# Fitting an antibody Fv to a TIGR02301 family protein

The surface this antibody Fv covers is mostly helical, mixing aromatic and aliphatic side chains with charged ones and a few loop residues. It belongs to a TIGR02301 family protein from *Youhaiella tibetensis*.

Target sequence: MKAAWHHRIRTTVRLVTVLATVWCLPSGARAVDPLYQPQMERLAEIMGSLYFLEPLCKAGGADWRAQMEALIAADEPDEDRRQRLAGAFNSGYTSFARLYEVCTDSASEALTRLLAEAEKTARDIHSRYAE

Starting Fv: VH: EVKLLESGGGLVKPGGSLKLSCTASGITLSDYYMSWVRQIPEKRLEWVASIINSGTTYYPDSVAGRFTISRDNVRNILYLQMSSLRSEDTALYYCARGVNLKYWGQGTLVTVSS VL: DIVMTQAAFSNPVTLGTSASISCRSTKSILSNDPGLLLYWYLQKPGQSPQLLIYQNSNRASGVPNRFSSSGSGTDFTLRISRVEAEDVGVYYCAQITPTSATFGGGTKLEIK

A model of the two together, with the target as the first chain:
């Protein structure tokens, strides 16, 4: 239990740190989506799912809604991209909130898998577009 | 069929205390996200407490420090301990189940009056 | 802090016609905020609130498909097509998160 809690905190901090460094890169005017938009939408979706699953299955942990707001603020998307990111977050939330009222074994397993996928997705965005 | 039943309401003077109970048939309350929501006479619904299955609790600022949600897992009873009661706490108090607040009891009336 | 605003009354409607109930939220300064999901409840006279719509657009079990929710940003609408006498009551919008909930003041649906 303590190890899982520390892992979640370290995962959350890593995700924010990685994405903040991507944000610092200068960008020109945008007529089309950034190349990372599909991966950012997947990350948003995962964060929305974690926003539901963590309170369901565990006490404490990251405030995934606050993390999503920080990500959007750092990315500075236009309104269309913002709406797609917020929509992806909400889709991730509702996909689990429709199915689970209690923390079953399958909900707990999904939580573990989605934490790992969030870390990988954030790392992939950083490696492709920050360096 | 899930049935939630509140009890323990009544008349209390300002500054007083009251403990509400919610019982449920057919479920184990500690498995669920449980909440108290009050209805101020005539219209307004106001969430006042939640407890998740791990025991973590949440409150709005309007009642934080005065209200405590808890449960007795052996007896399968949800509680709301209210203290330092004020006239604006006068309401019909519901317990509700789930993160979506899908199942509601019928409420118990608390009147705070001099 | 989220405030949900509703008019206290809808315009009275004729049975069999459509009605719309409006809800406005203050959190929408950031248009389409993540995690802010809309709920609708009906409280019929003398009854507890009944969930109609959860998580923006999902109808609760047993709710007819003549109820639907729409809107974006700050402005949301519950649409009731083919209003029936049993639809009389007060309609509440809400925003509910795992750690908080906020309800609108309620809108009373009246039949002509």
């Amino acid at each position: 239990m303590k190890a899982a809690w520390h892992h979640r905190i370290r995962t959350t901090v890593r995700l924010v740190t990685v994405l903040a460094t991507v944000w610092c890169l200068p960008s020109g005017a945008r007529a089309v989506d950034p190349l990372y938009q599909p991966q950012m939408e997947r990350l948003a979706e995962i964060m929305g799912s974690l926003y539901f699953l963590e309170p369901l299955c565990k006490a404490g942990g990251a405030d995934w809604r606050a993390q999503m707001e920080a990500l959007i603020a750092a990315d500075e998307p236009d309104e269309d991209r913002r709406q797609r990111l917020a929509g992806a977050f909400n889709s991730g939330y509702t996909s689990f909130a429709r199915l689970y009222e209690v923390c079953t074994d399958s909900a707990s397993e999904a939580l573990t898998r989605l934490l790992a996928e969030a870390e990988k997705t954030a790392r992939d965005i950083h490696s492709r577009y920050a360096e | 069929e899930v049935k939630l039943l509140e009890s323990g309401g009544g008349l209390v003077k300002p500054g007083g205390s009251l403990k509400l109970s919610c019982t449920a048939s057919g479920i184990t309350l500690s498995d669920y996200y449980m909440s108290w929501v009050r209805q101020i006479p005539e219209k307004r619904l106001e969430w006042v407490a939640s407890i998740i299955n791990s025991g973590t609790t949440y409150y709005p600022d309007s009642v934080a420090g005065r209200f405590t949600i808890s449960r007795d897992n052996v007896r399968n009873i949800l509680y709301l301990q209210m203290s330092s009661l004020r006239s604006e706490d006068t309401a019909l108090y519901y317990c509700a189940r789930g993160v979506n607040l899908k199942y509601w009891g019928q409420g118990t009336l608390v009147t705070v009056s001099s | 802090d989220i405030v949900m605003t509703q008019a206290a009354f809808s315009n009275p409607v004729t049975l069999g016609t459509s009605a719309s109930i409006s809800c406005r939220s203050t959190k929408s300064i950031l248009s389409n905020d993540p995690g802010l999901l809309l709920y609708w409840y009906l409280q019929k006279p003398g009854q507890s609130p009944q969930l109609l719509i959860y998580q923006n657009s999902n109808r609760a079990s047993g709710v007819p498909n003549r109820f639907s929710s729409s809107g974006s940003g700050t402005d949301f609408t519950l649409r009731i097509s083919r209003v029936e006498a049993e639809d009389v009551g007060v309609y509440y919008c809400a925003q509910i998160t795992p750690t908080s909930a906020t309800f609108g003041g309620g809108t009373k649906l009246e039949i002509k």

Every structure and every verdict on binding here comes from prediction rather than measurement. H: and L: mark the heavy and light chains, target residues have no prefix, and numbering is sequential along each chain. Each step modifies the reference, the best design so far, and is compared with it.

## Step 1: L:L37R + L:Y54T

L:L37 lies against N90, Y93 and T94, and L:Y54 against R98. What happens when they become arginine and threonine?

The variant is predicted to bind far worse and is dropped. No reliable pose emerges, but a charge at L:37 plausibly suits the largely nonpolar contact around Y93 poorly.

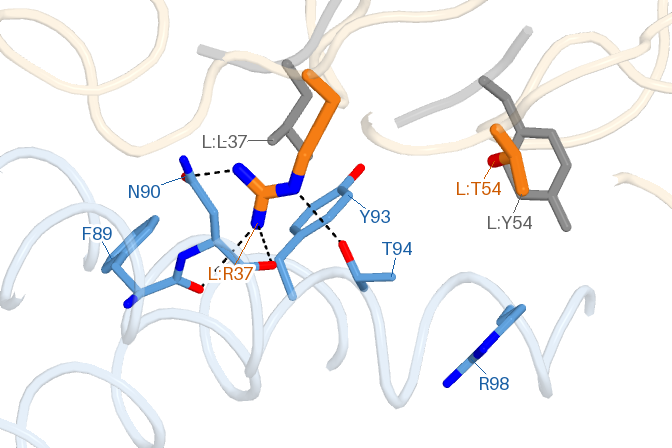
L:L37R + L:Y54T near Y93, T94 and R98, with old side chains gray, new ones orange and target residues blue. Here and below, any dashes link polar atoms that lie close in one sampled model; a bond that most other predictions lack is treated as absent in the text.

## Step 2: L:N32S + L:L37N

L:N32 only grazes Q83 and A86. How does serine fare there, with asparagine replacing L:L37 beside Y93?

The pair is predicted to be damaging, so the reference stands. The binder's placement is uncertain, though trading leucine for a polar amide may sacrifice hydrophobic packing.

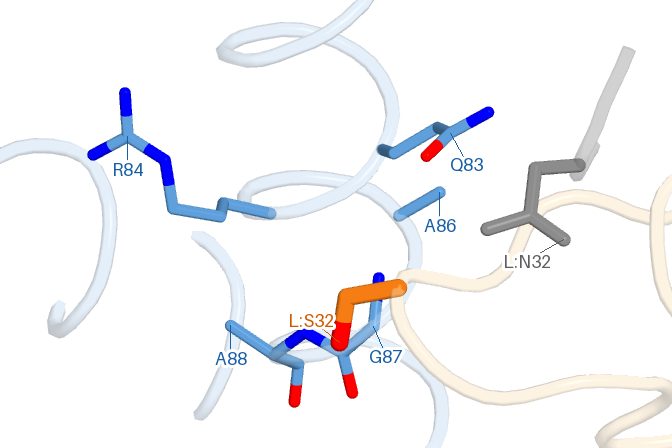
L:N32S near Q83 and A86, with the variant laid onto the reference pose.

## Step 3: L:G35A + L:L37I

The backbone of L:G35 hydrogen-bonds to N90, which L:L37 also touches. What do alanine and isoleucine do here?

This variant is predicted to bind worse and is set aside, with no dependable pose to inspect. An added methyl group or a β-branched side chain could strain the loop.

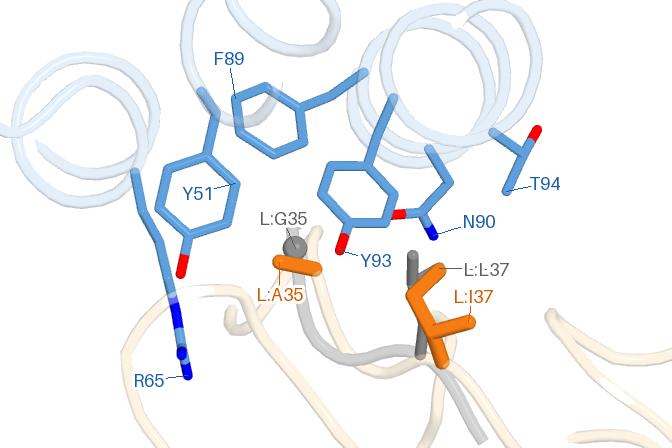
L:G35A + L:L37I beside N90, Y93 and T94.

## Step 4: H:N53P + H:S54N

H:N53 hydrogen-bonds to the backbone of L56, while H:S54 brushes K58. What follows from proline and asparagine?

The change is predicted to be highly advantageous and gives a new reference. H:P53 rests on L56 and K58, and H:N54 on P55. Elsewhere, L:D33 gains a salt bridge to R65 and L:P34 packs against that arginine, while packing is lost between L:P34 and A86 and between L:L37 and N90. A close fit around P55 and L56 may outweigh the old hydrogen bond, though neither substitution is isolated.

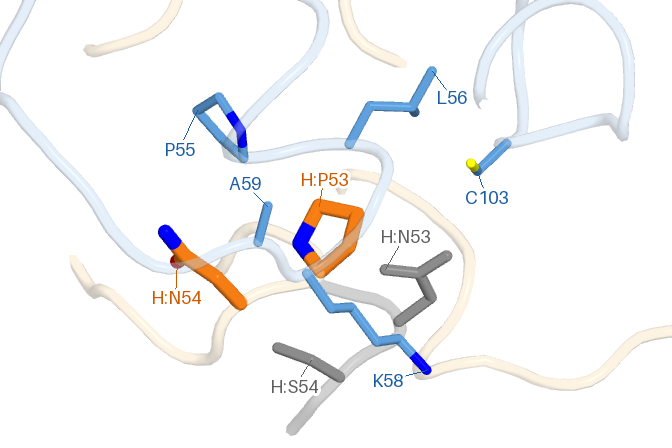
H:N53P + H:S54N with P55, L56 and K58.

## Step 5: H:D31H + H:Y32L

H:D31 forms a salt bridge with K58, and H:Y32 covers E101 and V102. How do histidine and leucine compare?

They are predicted to be damaging and are not kept. H:H31 scarcely reaches E101 and V102, and H:L32 packs only against E101. Amid other shifts, the salt bridges to both K58 and R65 disappear, which probably contributes.

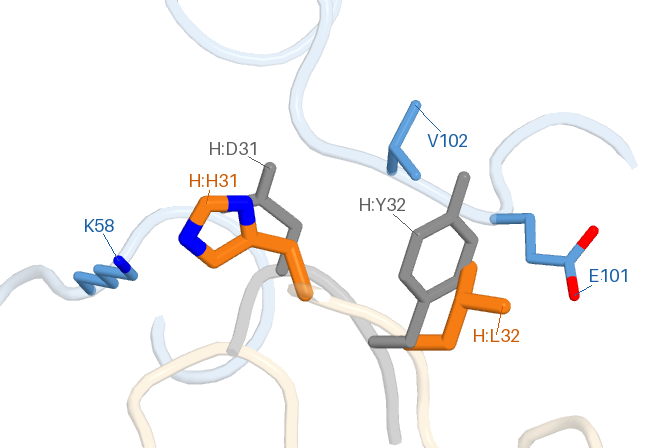
H:D31H + H:Y32L with K58, E101 and V102.

## Step 6: H:Y103N + L:Q55K

H:Y103 skims E101, and L:Q55 sits against T94 and A97. What if they become asparagine and lysine?

Predicted binding is much worse, leaving the reference unchanged. Without a trustworthy pose the cause stays open, although lysine could be repelled by nearby R98.

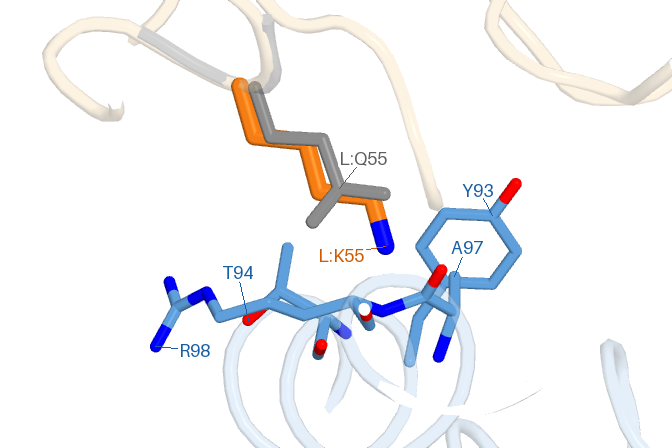
L:Q55K near T94, A97 and R98, with the variant superimposed on the reference pose.

## Step 7: L:P34K + L:Y54F

L:P34 contacts R65 and F89, while L:Y54 leans on R98. What comes of lysine and phenylalanine?

The design is predicted to bind worse and is discarded. L:F54 still meets R98, though L:N58 no longer does, and L:K34 finds no lasting contact. The likelier culprit is lysine, a positive charge placed where proline meets an arginine and an aromatic ring.

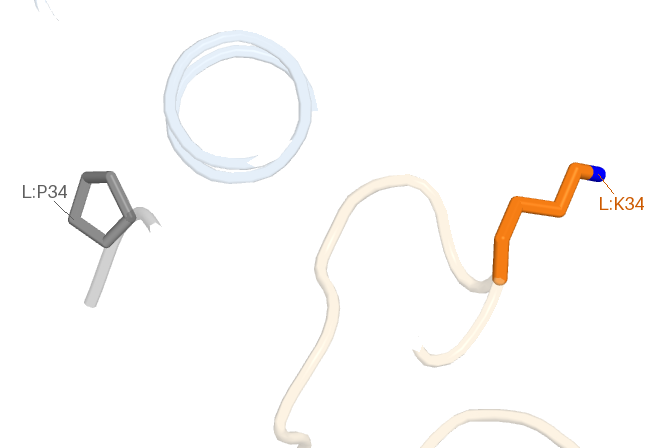
L:P34K, with the old binder laid onto the new pose and no target residue close enough to draw.

## Step 8: L:P34L + L:L37F

With L:P34 on R65 and F89, and L:L37 on Y93 and T94, what is the effect of leucine and phenylalanine, respectively?

Together they are predicted to be advantageous, and both enter the reference. L:L34 reaches R65, M68, E69, A86 and F89, and its backbone hydrogen-bonds to R65. L:F37 spans N90, Y93 and T94. Farther away, H:D31 picks up V102 and L:N58 leaves R98. Larger hydrophobic side chains seem to fill this helical surface more completely.

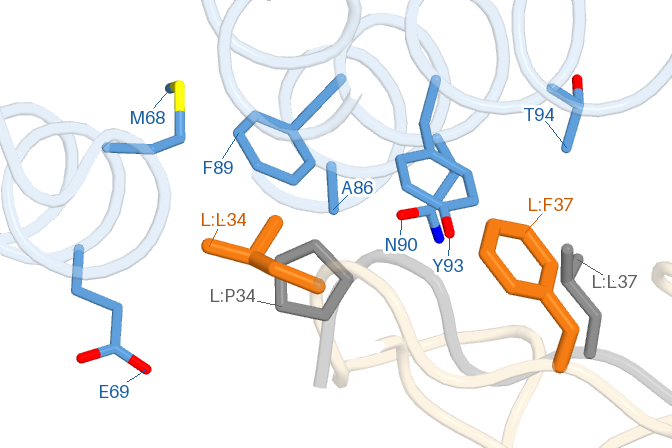
L:P34L + L:L37F among M68, E69, A86, F89, N90 and Y93.

## Step 9: L:D33N + L:Y54D

L:D33 now only grazes N90, and L:Y54 remains on R98. Does it matter if they become asparagine and aspartate?

The pair is predicted to be tolerated, with no clear gain, so the reference stays. L:N33 remains marginal and L:D54 makes no stable contact, despite a charge opposite to that of R98. L:N58 returns to R98, perhaps compensating, while H:V99 loses F52.

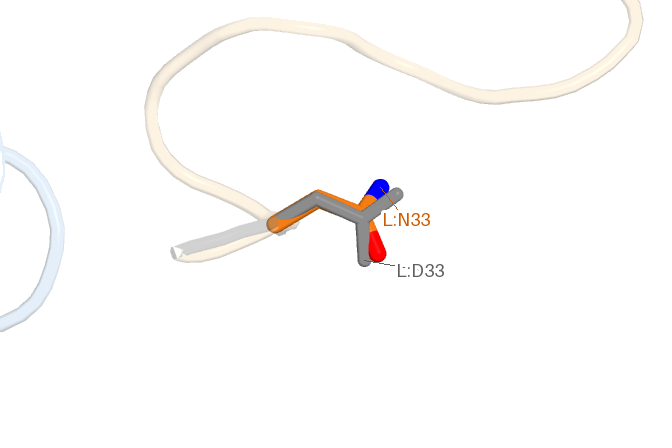
L:D33N, with no target residue within drawing distance.

## Step 10: L:L30N + L:P98L + L:T99Y

L:P98 packs against Y51 and Y93, whereas L:L30 and L:T99 have no consistent partner. What does replacing all three do?

Predicted binding is about the same, and nothing is carried forward. L:L98 keeps both tyrosines and adds F52, L:Y99 brushes Y51 and R65, and L:N30 stays unengaged. The extra contact brings no evident benefit.

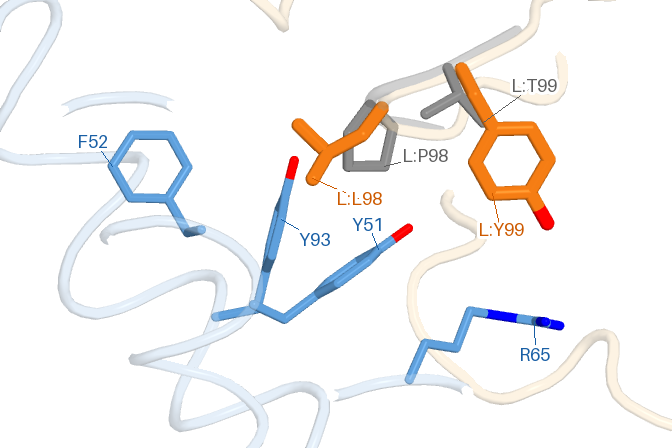
L:P98L + L:T99Y near Y51, F52, R65 and Y93.

## Step 11: L:D33Y + L:Y54E

L:D33 is at the fringe of N90, and L:Y54 lies on R98. How do tyrosine and glutamate fare?

This combination is predicted to be damaging and is left behind. L:Y33 hardly touches N90, L:E54 has no steady partner, and H:V99 loses F52. These changes resemble the tolerated ones of step 9, so the contacts do not clearly explain the result.

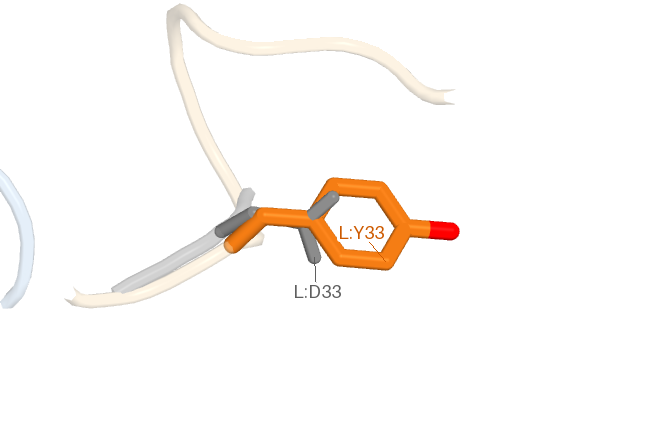
L:D33Y, with no target residue near enough to show.

## Step 12: H:Y33F + L:P98L

H:Y33 rests on L56, and L:P98 on Y51 and Y93. What happens with phenylalanine and leucine?

The variant is predicted to bind better and becomes the reference. H:F33 touches F52 as well as L56, while L:L98 retains both tyrosines. Removing the hydroxyl may suit this hydrophobic patch, but L:P98L has different companions in step 10, so the credit cannot be divided.

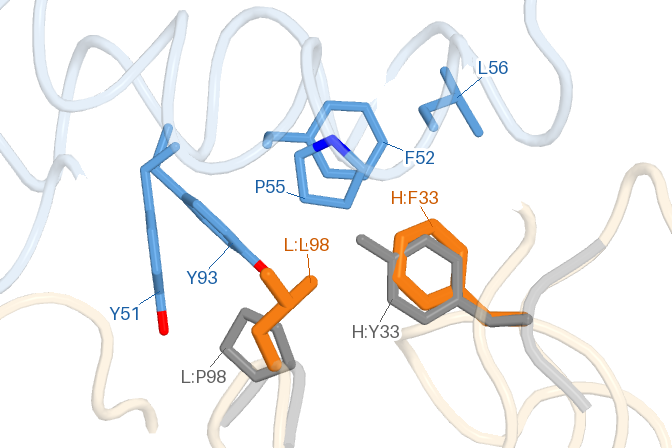
H:Y33F + L:P98L with Y51, F52, L56 and Y93.

## Step 13: H:I52L + H:N100H + L:S31D

H:I52, H:N100 and L:S31 make glancing contacts with P55, A97 and E79, respectively. What do leucine, histidine and aspartate change?

The trio is predicted to be advantageous and joins the reference. H:L52 packs against P55, H:H100 lies on A97 and hydrogen-bonds to its backbone, and L:D31 just reaches R82. H:N54 also gains packing and a backbone-to-backbone hydrogen bond with P55. Firmer contact at P55 and A97 is a plausible reason.

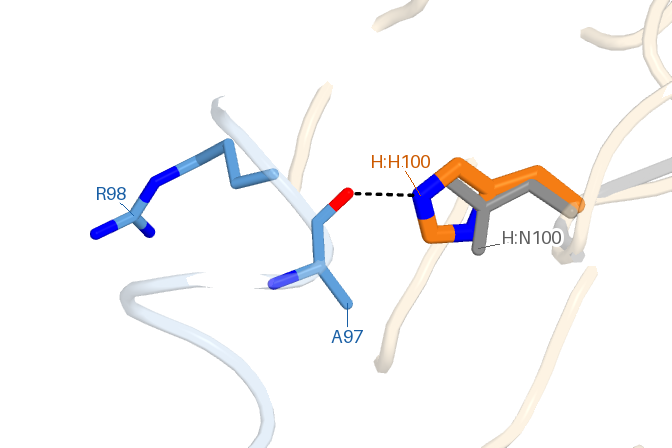
H:N100H beside A97 and R98.

## Step 14: H:P53N + H:N54S + L:F37L

H:P53 touches P55, L56 and K58, H:N54 holds P55, and L:F37 covers N90, Y93 and T94. What if all three return to their starting residues?

The reversal is predicted to be severely damaging and is rejected. No convincing pose remains, suggesting that the other retained substitutions cannot stand in for this group.

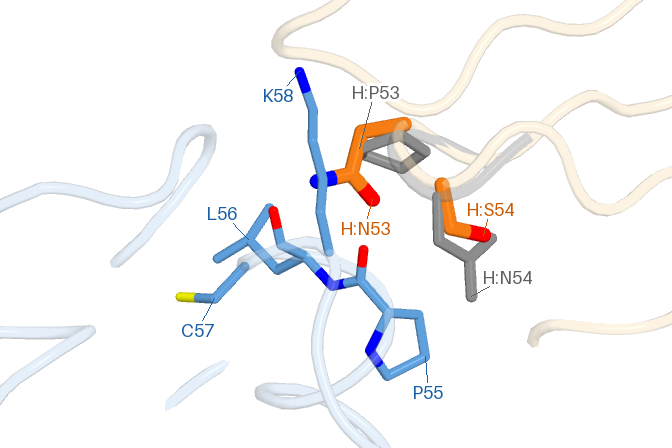
H:P53N + H:N54S near P55, L56 and K58, with the variant overlaid on the reference pose.

## What this target asks of a binder

The best design comes from step 13 and is predicted to bind far better than the start, with a confidently modelled interface. It carries H:Y33F + H:I52L + H:N53P + H:S54N + H:N100H + L:S31D + L:P34L + L:L37F + L:P98L.

Final Fv: VH: EVKLLESGGGLVKPGGSLKLSCTASGITLSDYFMSWVRQIPEKRLEWVASILPNGTTYYPDSVAGRFTISRDNVRNILYLQMSSLRSEDTALYYCARGVHLKYWGQGTLVTVSS VL: DIVMTQAAFSNPVTLGTSASISCRSTKSILDNDLGLFLYWYLQKPGQSPQLLIYQNSNRASGVPNRFSSSGSGTDFTLRISRVEAEDVGVYYCAQITLTSATFGGGTKLEIK

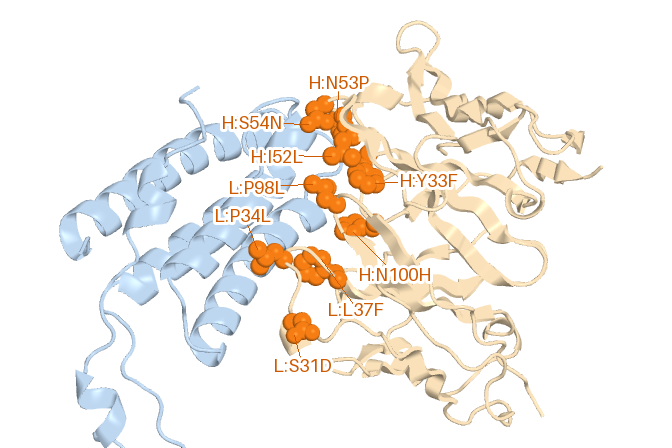
The final complex, with the target pale blue, the binder pale orange and side chains that differ from the start as orange spheres.

The predictions favor substantial hydrophobic side chains on the helices: leucine at L:34 against M68 and F89, and phenylalanine at L:37 across N90, Y93 and T94. Leucine or proline at L:98 covers Y51 and Y93. Around P55 and L56, they favor H:F33, H:L52, H:P53 and H:N54, although each arrives with other substitutions.

Polar contacts complete the modelled interface. H:D31 and H:R97 form salt bridges with K58 and E101, H:Y32 covers E101 and V102, and H:H100 bonds to the backbone of A97. The backbone at L:30, L:34 and L:35 supplies further hydrogen bonds.

The predictions disfavor combinations that put a charged or polar residue at L:37, place lysine at L:34 or L:55, pair L:G35A with L:L37I, or replace H:D31 and H:Y32 together.